# Nanobody mutations against an EthD domain protein

The target is an EthD domain-containing protein from Burkholderiales.

Target sequence: MFKIIYCIRKKAGLTREQFLSHWLGVHGPIVVENQAVLRIARYVQTAPLEHDFSARVERRGVLDPAYDGVAELYWADETDFRHAFADGEALRIQKILADDERNFVDHAGSARWISREIVAVPCAPTR

Starting nanobody, numbered sequentially: QVQLVESGGGLVQPGRSLRLSCAASGYLFKYLVMAWYRQAPGKQRELVASILASGTAKYADSVKGRFTISRDNGKNTVYLQMNSLKPEDTAVYYCNVYPYGYWGQGTQVTVSS

All structures and binding effects here are computed, not measured, and may be mistaken.

## CDR1 and CDR3 at the target's helices

The binder's Y31 packs against target E17, L20, S21 and L24 and hydrogen-bonds to E17. Does the Y31S variant still hold onto the target as well as before? No, it is predicted to hold far less well. No reliable pose emerges, probably because serine is too small to cover this patch.

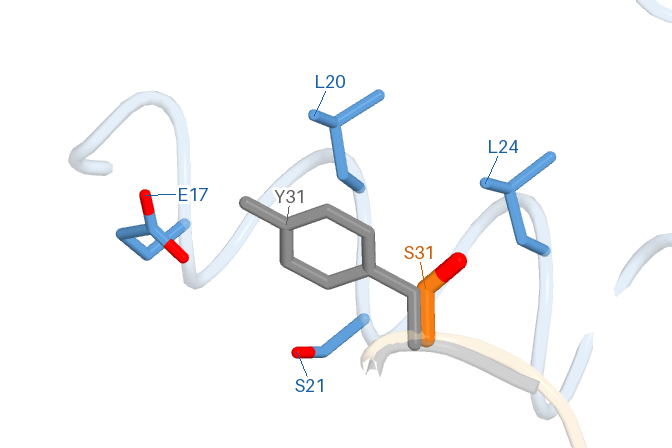
Y31S overlaid on the earlier pose, with the old side chain gray, the new one orange, and target E17, L20, S21 and L24 blue. Only one of the repeated predictions is pictured each time, with dashes for its possible hydrogen bonds; the text goes by what most predictions agree on, which may be fewer bonds.

Y31Q puts a longer polar side chain in place of the same ring. If this variant were made, would it lose grip? Yes, its predicted grip loosens sharply. It too lacks a dependable pose, suggesting that reach and hydrogen bonding cannot replace a broad, flat surface.

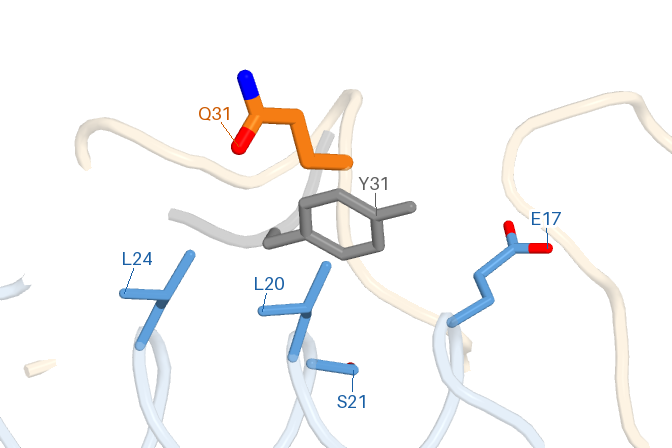
Y31Q beside target E17, L20, S21 and L24.

In CDR3, Y100 rests on target G28, P29 and V32 and hydrogen-bonds to Q45. Gain, loss or no change from Y100E? A large predicted loss. The binder finds no convincing position, perhaps because a charge is costly against this mostly nonpolar surface.

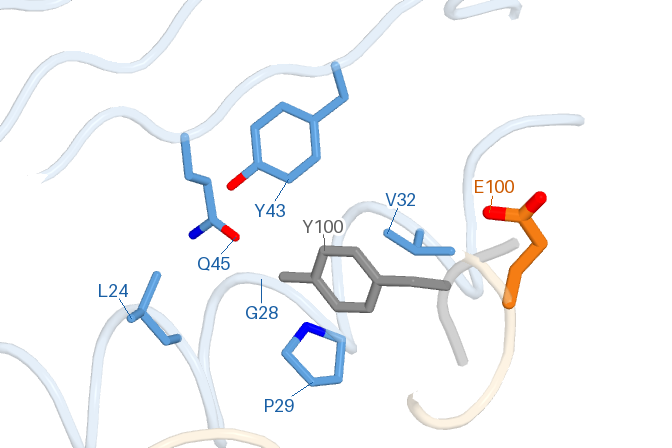
Y100E overlaid on the earlier pose, near target G28, P29, V32 and Q45.

## Around the target's L24 and V32

The binder's L28 touches only target L24. Does L28F hold on as well as before? Yes, and it is predicted to hold even better. Phenylalanine keeps L24 and reaches the target's loop residues A47 and L49, apparently bridging two hydrophobic spots. This variant becomes the incumbent, the best design so far and the base for further mutations.

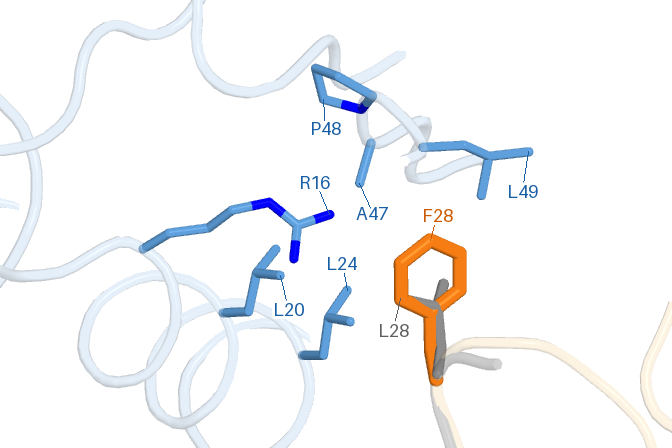
L28F among target L20, L24, A47 and L49.

F28R swaps that ring on target L24, A47 and L49 for a positive charge. Would the binder lose grip? Yes, badly, in the prediction. The pose changes, with R28 hydrogen-bonding to target Q45 and the backbones of L24 and G25, and touching P29. These bonds apparently do not repay the lost hydrophobic packing.

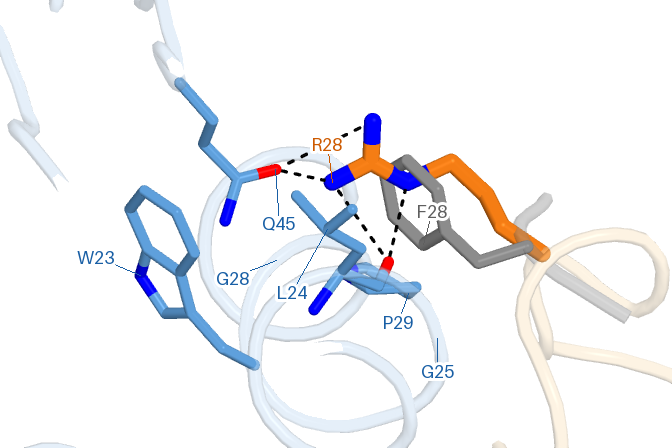
F28R near target L24, G25, P29 and Q45, with the old binder overlaid on the new pose.

The incumbent's Y27 touches target L49, Y98 hydrogen-bonds to E33, P99 lies on P29, V32 and E33, and Y100 meets V32 and Q45. Gain, loss or no change from Y27I/Y98R/P99E/Y100F? A large computed loss, with no trustworthy pose. Placing E99 near the target's E33 may hurt, but the four effects cannot be separated.

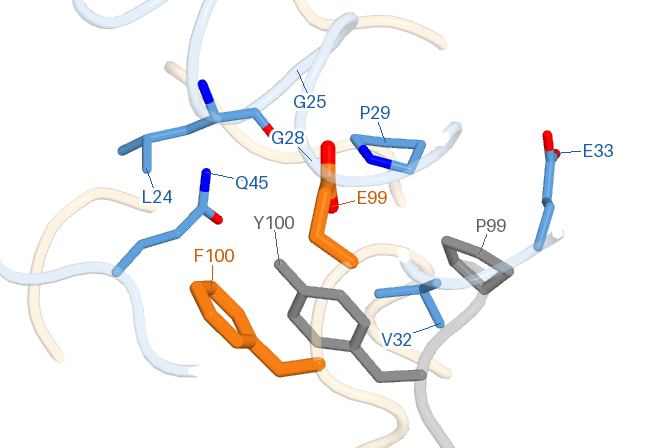
Y100F and P99E overlaid on the earlier pose, near target P29, V32, E33 and Q45.

Y100S removes the ring that touches target V32 and bonds to Q45. Does this variant hold on as well? Yes, about as well by prediction, although serine makes no lasting contact. The ring seems dispensable here, so Y100E may have suffered from its charge, though it was made before F28 was present. The incumbent keeps Y100.

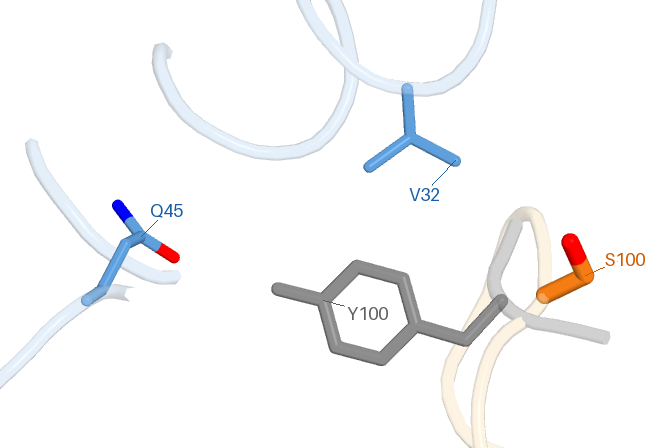
Y100S beside target V32 and Q45.

## CDR1 and its neighboring loops

Y31 still covers target E17, L20, S21 and L24, and now also has a backbone hydrogen bond with G25. Would Y31D lose grip? Yes, its predicted grip is much weaker, and no pose is reliable. Aspartate gives up the ring and probably repels the target's E17.

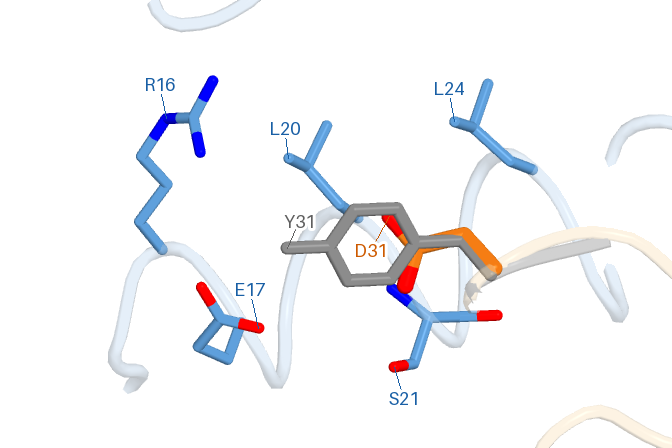
Y31D overlaid on the earlier pose, near target E17, L20, S21 and L24.

F28 spans target L24, A47 and L49, K30 forms a salt bridge with E17, V33 touches G25, and P99 lies on P29, V32 and E33. Gain, loss or no change from F28L/K30E/V33A/P99A? Essentially no predicted change, so the incumbent stays.

L28 keeps only target L24, E30 makes no steady contact, A33 stays on G25, and A99 gives up V32. The binder's Y31 also loses both hydrogen bonds, while Y98 gains target P29 and Y100 gains G28. Closer CDR3 packing may offset the CDR1 losses.

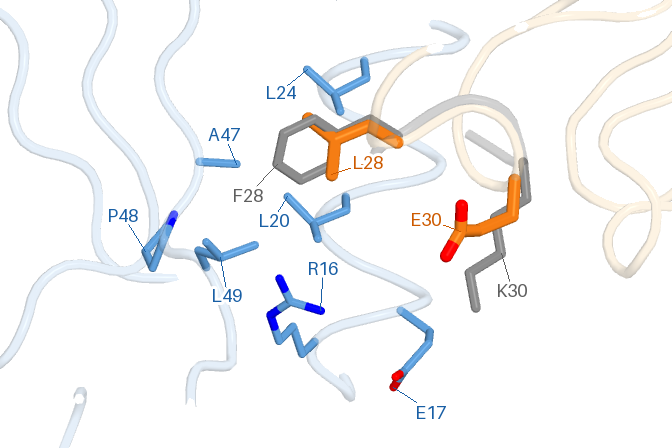
F28L and K30E near target E17, L24, A47 and L49.

F28L/A53S/S54D/P99A trims the same two side chains at target L24 and P29, and alters two CDR2 residues with no steady contact. Does it hold on as well? No, it is predicted to hold far less well, with no settled pose. F28L and P99A were tolerated in the previous combination, so their partners seem to matter, but the contacts do not show how.

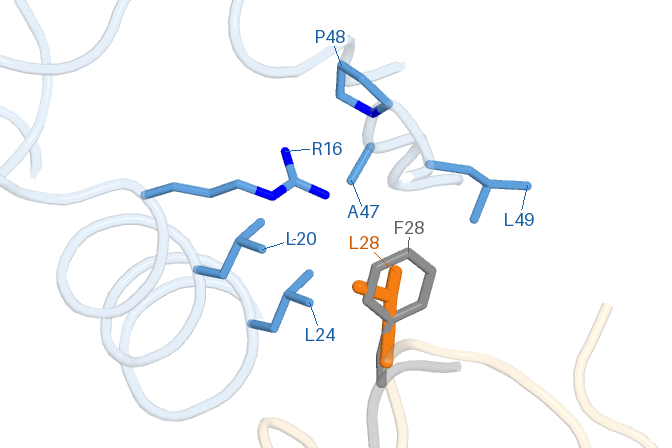
F28L beside target L24, A47 and L49.

## CDR3 beside the target's P29

P99M replaces the compact proline lying on target P29, V32 and E33. Would this variant lose grip? Yes, its modelled grip loosens. Methionine keeps V32 and E33 but misses P29, and the binder's Y100 loses its bond to Q45. A long, flexible side chain may fit this shallow site poorly.

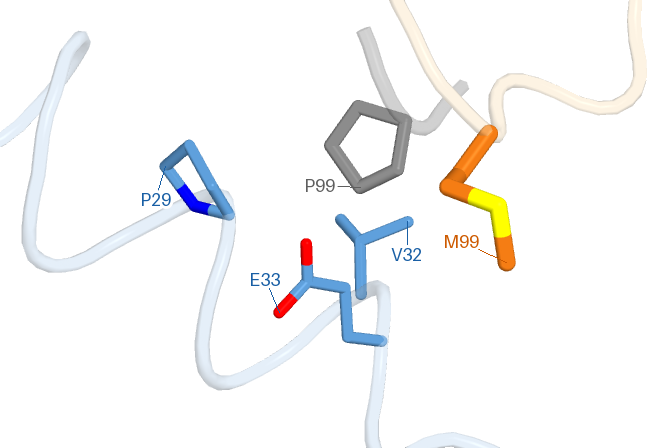
P99M against target P29, V32 and E33.

P99N puts a polar amide on those same three target residues. Gain, loss or no change? A large predicted loss. N99 touches only V32, and although the binder's V33 picks up target P29, Y98 loses its bond to E33 and Y100 loses V32 and Q45. Asparagine seems to unsettle the whole loop.

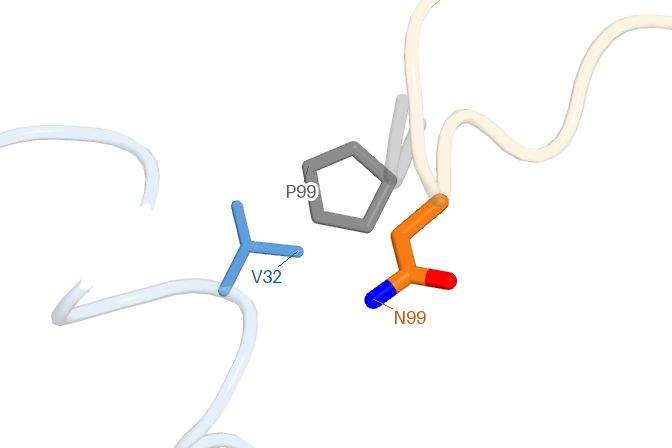
P99N beside target V32, with the old binder overlaid on the new pose.

## CDR2 and the CDR1 stretch facing L24

The binder's S54, in CDR2, has no steady target contact. Does S54D hold on as well as before? Yes, and better, according to the prediction. D54 makes no steady contact either. Y100 gains target G28 and Y31 loses its backbone bond with G25, which does not clearly explain the improvement. This variant becomes the incumbent.

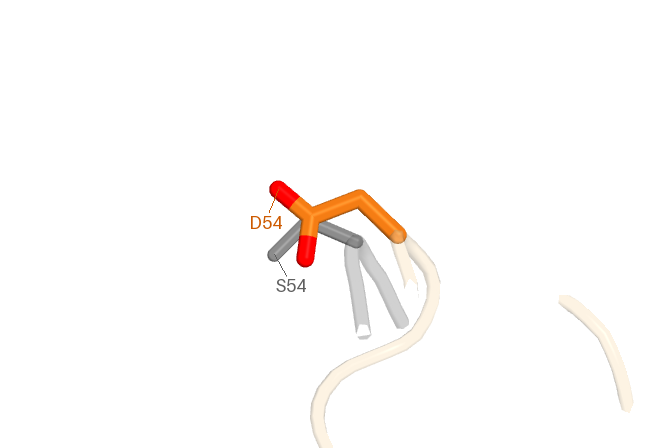
S54D, with no target residue close enough to draw.

Y31F removes only the hydroxyl from the tyrosine that bonds to target E17 and packs against E17, L20, S21 and L24. Would it lose grip? No, its predicted grip stays about the same. F31 keeps all the packing without the bond. Given the serine, glutamine and aspartate results, the ring appears to be what counts. The incumbent retains Y31.

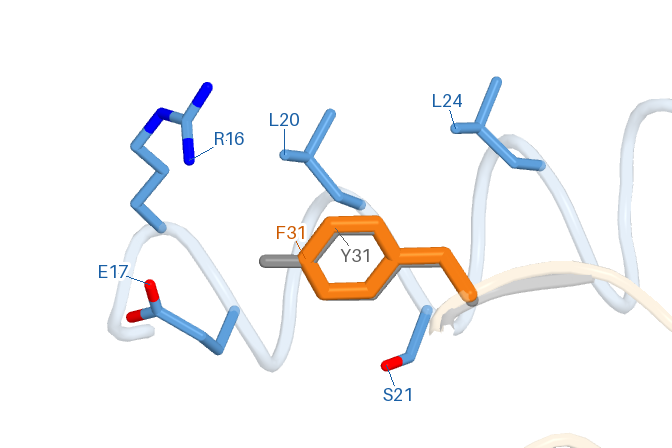
Y31F against target E17, L20, S21 and L24.

K30 pairs with target E17, Y31 covers the neighboring patch, L32 grazes L24, and Y98 bonds to E33. Gain, loss or no change from K30R/Y31V/L32T/Y98L? A large predicted loss, leaving no credible pose. Removing the ring at 31 is a plausible cause, though the other mutations may contribute.

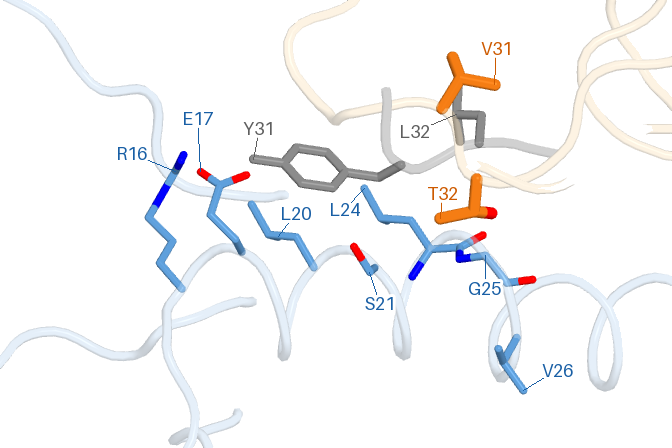
Y31V and L32T overlaid on the earlier pose, near target E17, L20, S21, L24 and G25.

L32 only brushes target L24, V33 touches G25, M34 has no steady contact, and P99 lies on P29, V32 and E33. Does L32F/V33A/M34I/P99A hold on as well? Yes, and its computed hold improves, making it the incumbent.

F32 now packs against target L24, A33 keeps G25, A99 keeps P29 and V32, and I34 stays out of contact. The binder's Y27 gains a bond to the target's E50 backbone and Y98 packs against P29 and E33, while Y100 leaves V32. A bigger ring beside smaller neighbors may seat the binder more snugly, but no single mutation can be credited.

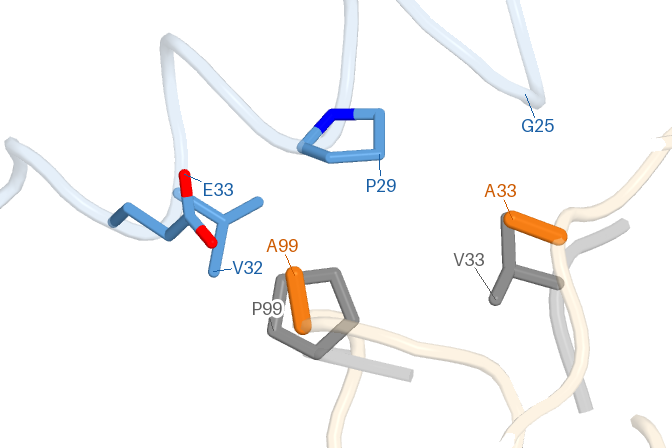
P99A and V33A near target G25, P29, V32 and E33.

F28 bridges target L24, A47 and L49, L52 grazes G25, and I34 and G101 make no steady contact. Would F28L/I34L/L52T/G101D lose grip? Yes, its predicted grip falls steeply, with no dependable pose. Undoing L28F probably costs packing, but leucine there has supported a pose before, so the other mutations may share the blame.

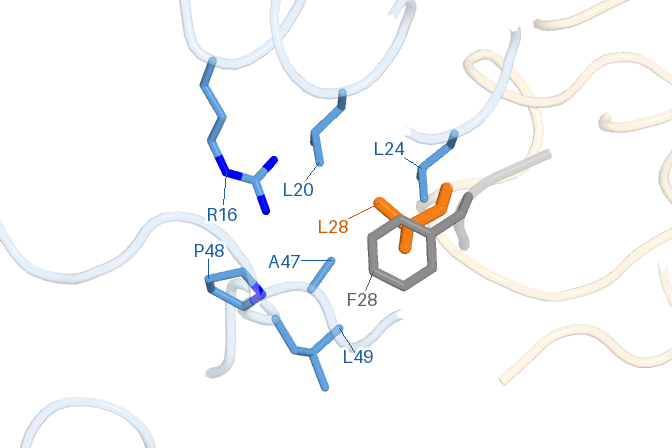
F28L near target L24, A47 and L49.

The binder's F32 rests on target L24. Gain, loss or no change from F32D? A large predicted loss. No reliable pose remains, probably because a short, charged side chain is a poor partner for leucine.

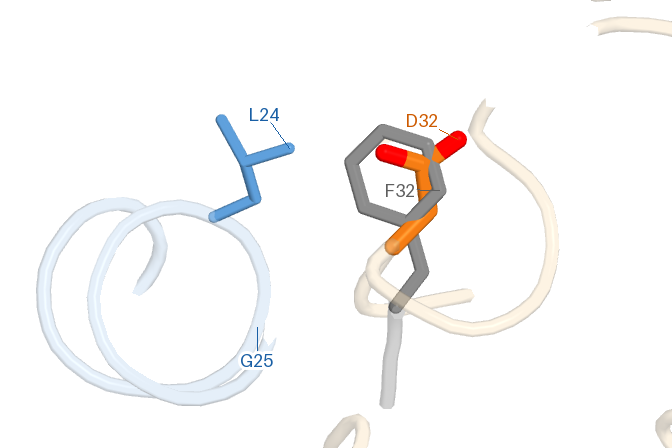
F32D beside target L24 and G25.

## What this target wants

The best design carries L28F/L32F/V33A/M34I/S54D/P99A. It has a confidently modelled interface and is predicted to bind far better than the starting nanobody.

Its sequence: QVQLVESGGGLVQPGRSLRLSCAASGYFFKYFAIAWYRQAPGKQRELVASILADGTAKYADSVKGRFTISRDNGKNTVYLQMNSLKPEDTAVYYCNVYAYGYWGQGTQVTVSS

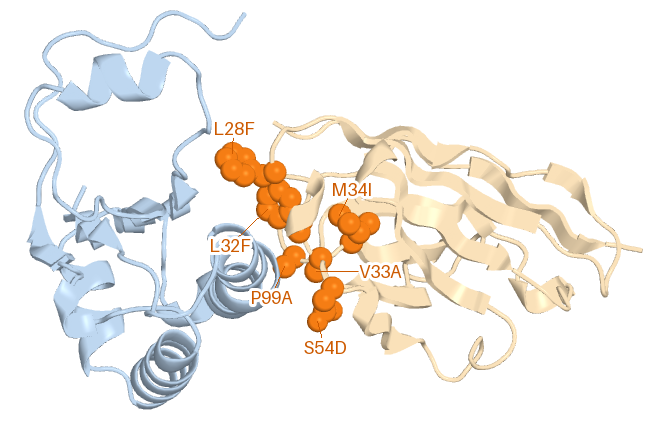
The whole complex, with the target pale blue, the binder pale orange, and side chains that differ from the start as orange spheres.

The predictions favor aromatic CDR1 side chains around the target's L24. Binder position 31 needs a ring, tyrosine or phenylalanine, over target E17, L20, S21 and L24. Phenylalanine at 28 links L24 to A47 and L49, and phenylalanine at 32 adds cover, though it arrived only in combination. Binder Y27, K30 and A33 flank this core, at target L49, E17 and G25 respectively.

In CDR3, the predictions favor compact proline or alanine at 99 against target P29 and V32, beside Y98 bonding to E33. Position 100 accepts tyrosine or serine. Aspartate at 54 helps for reasons the contacts leave open.

They disfavor serine, glutamine or aspartate at 31, arginine at 28, aspartate at 32, methionine or asparagine at 99, and glutamate at 100.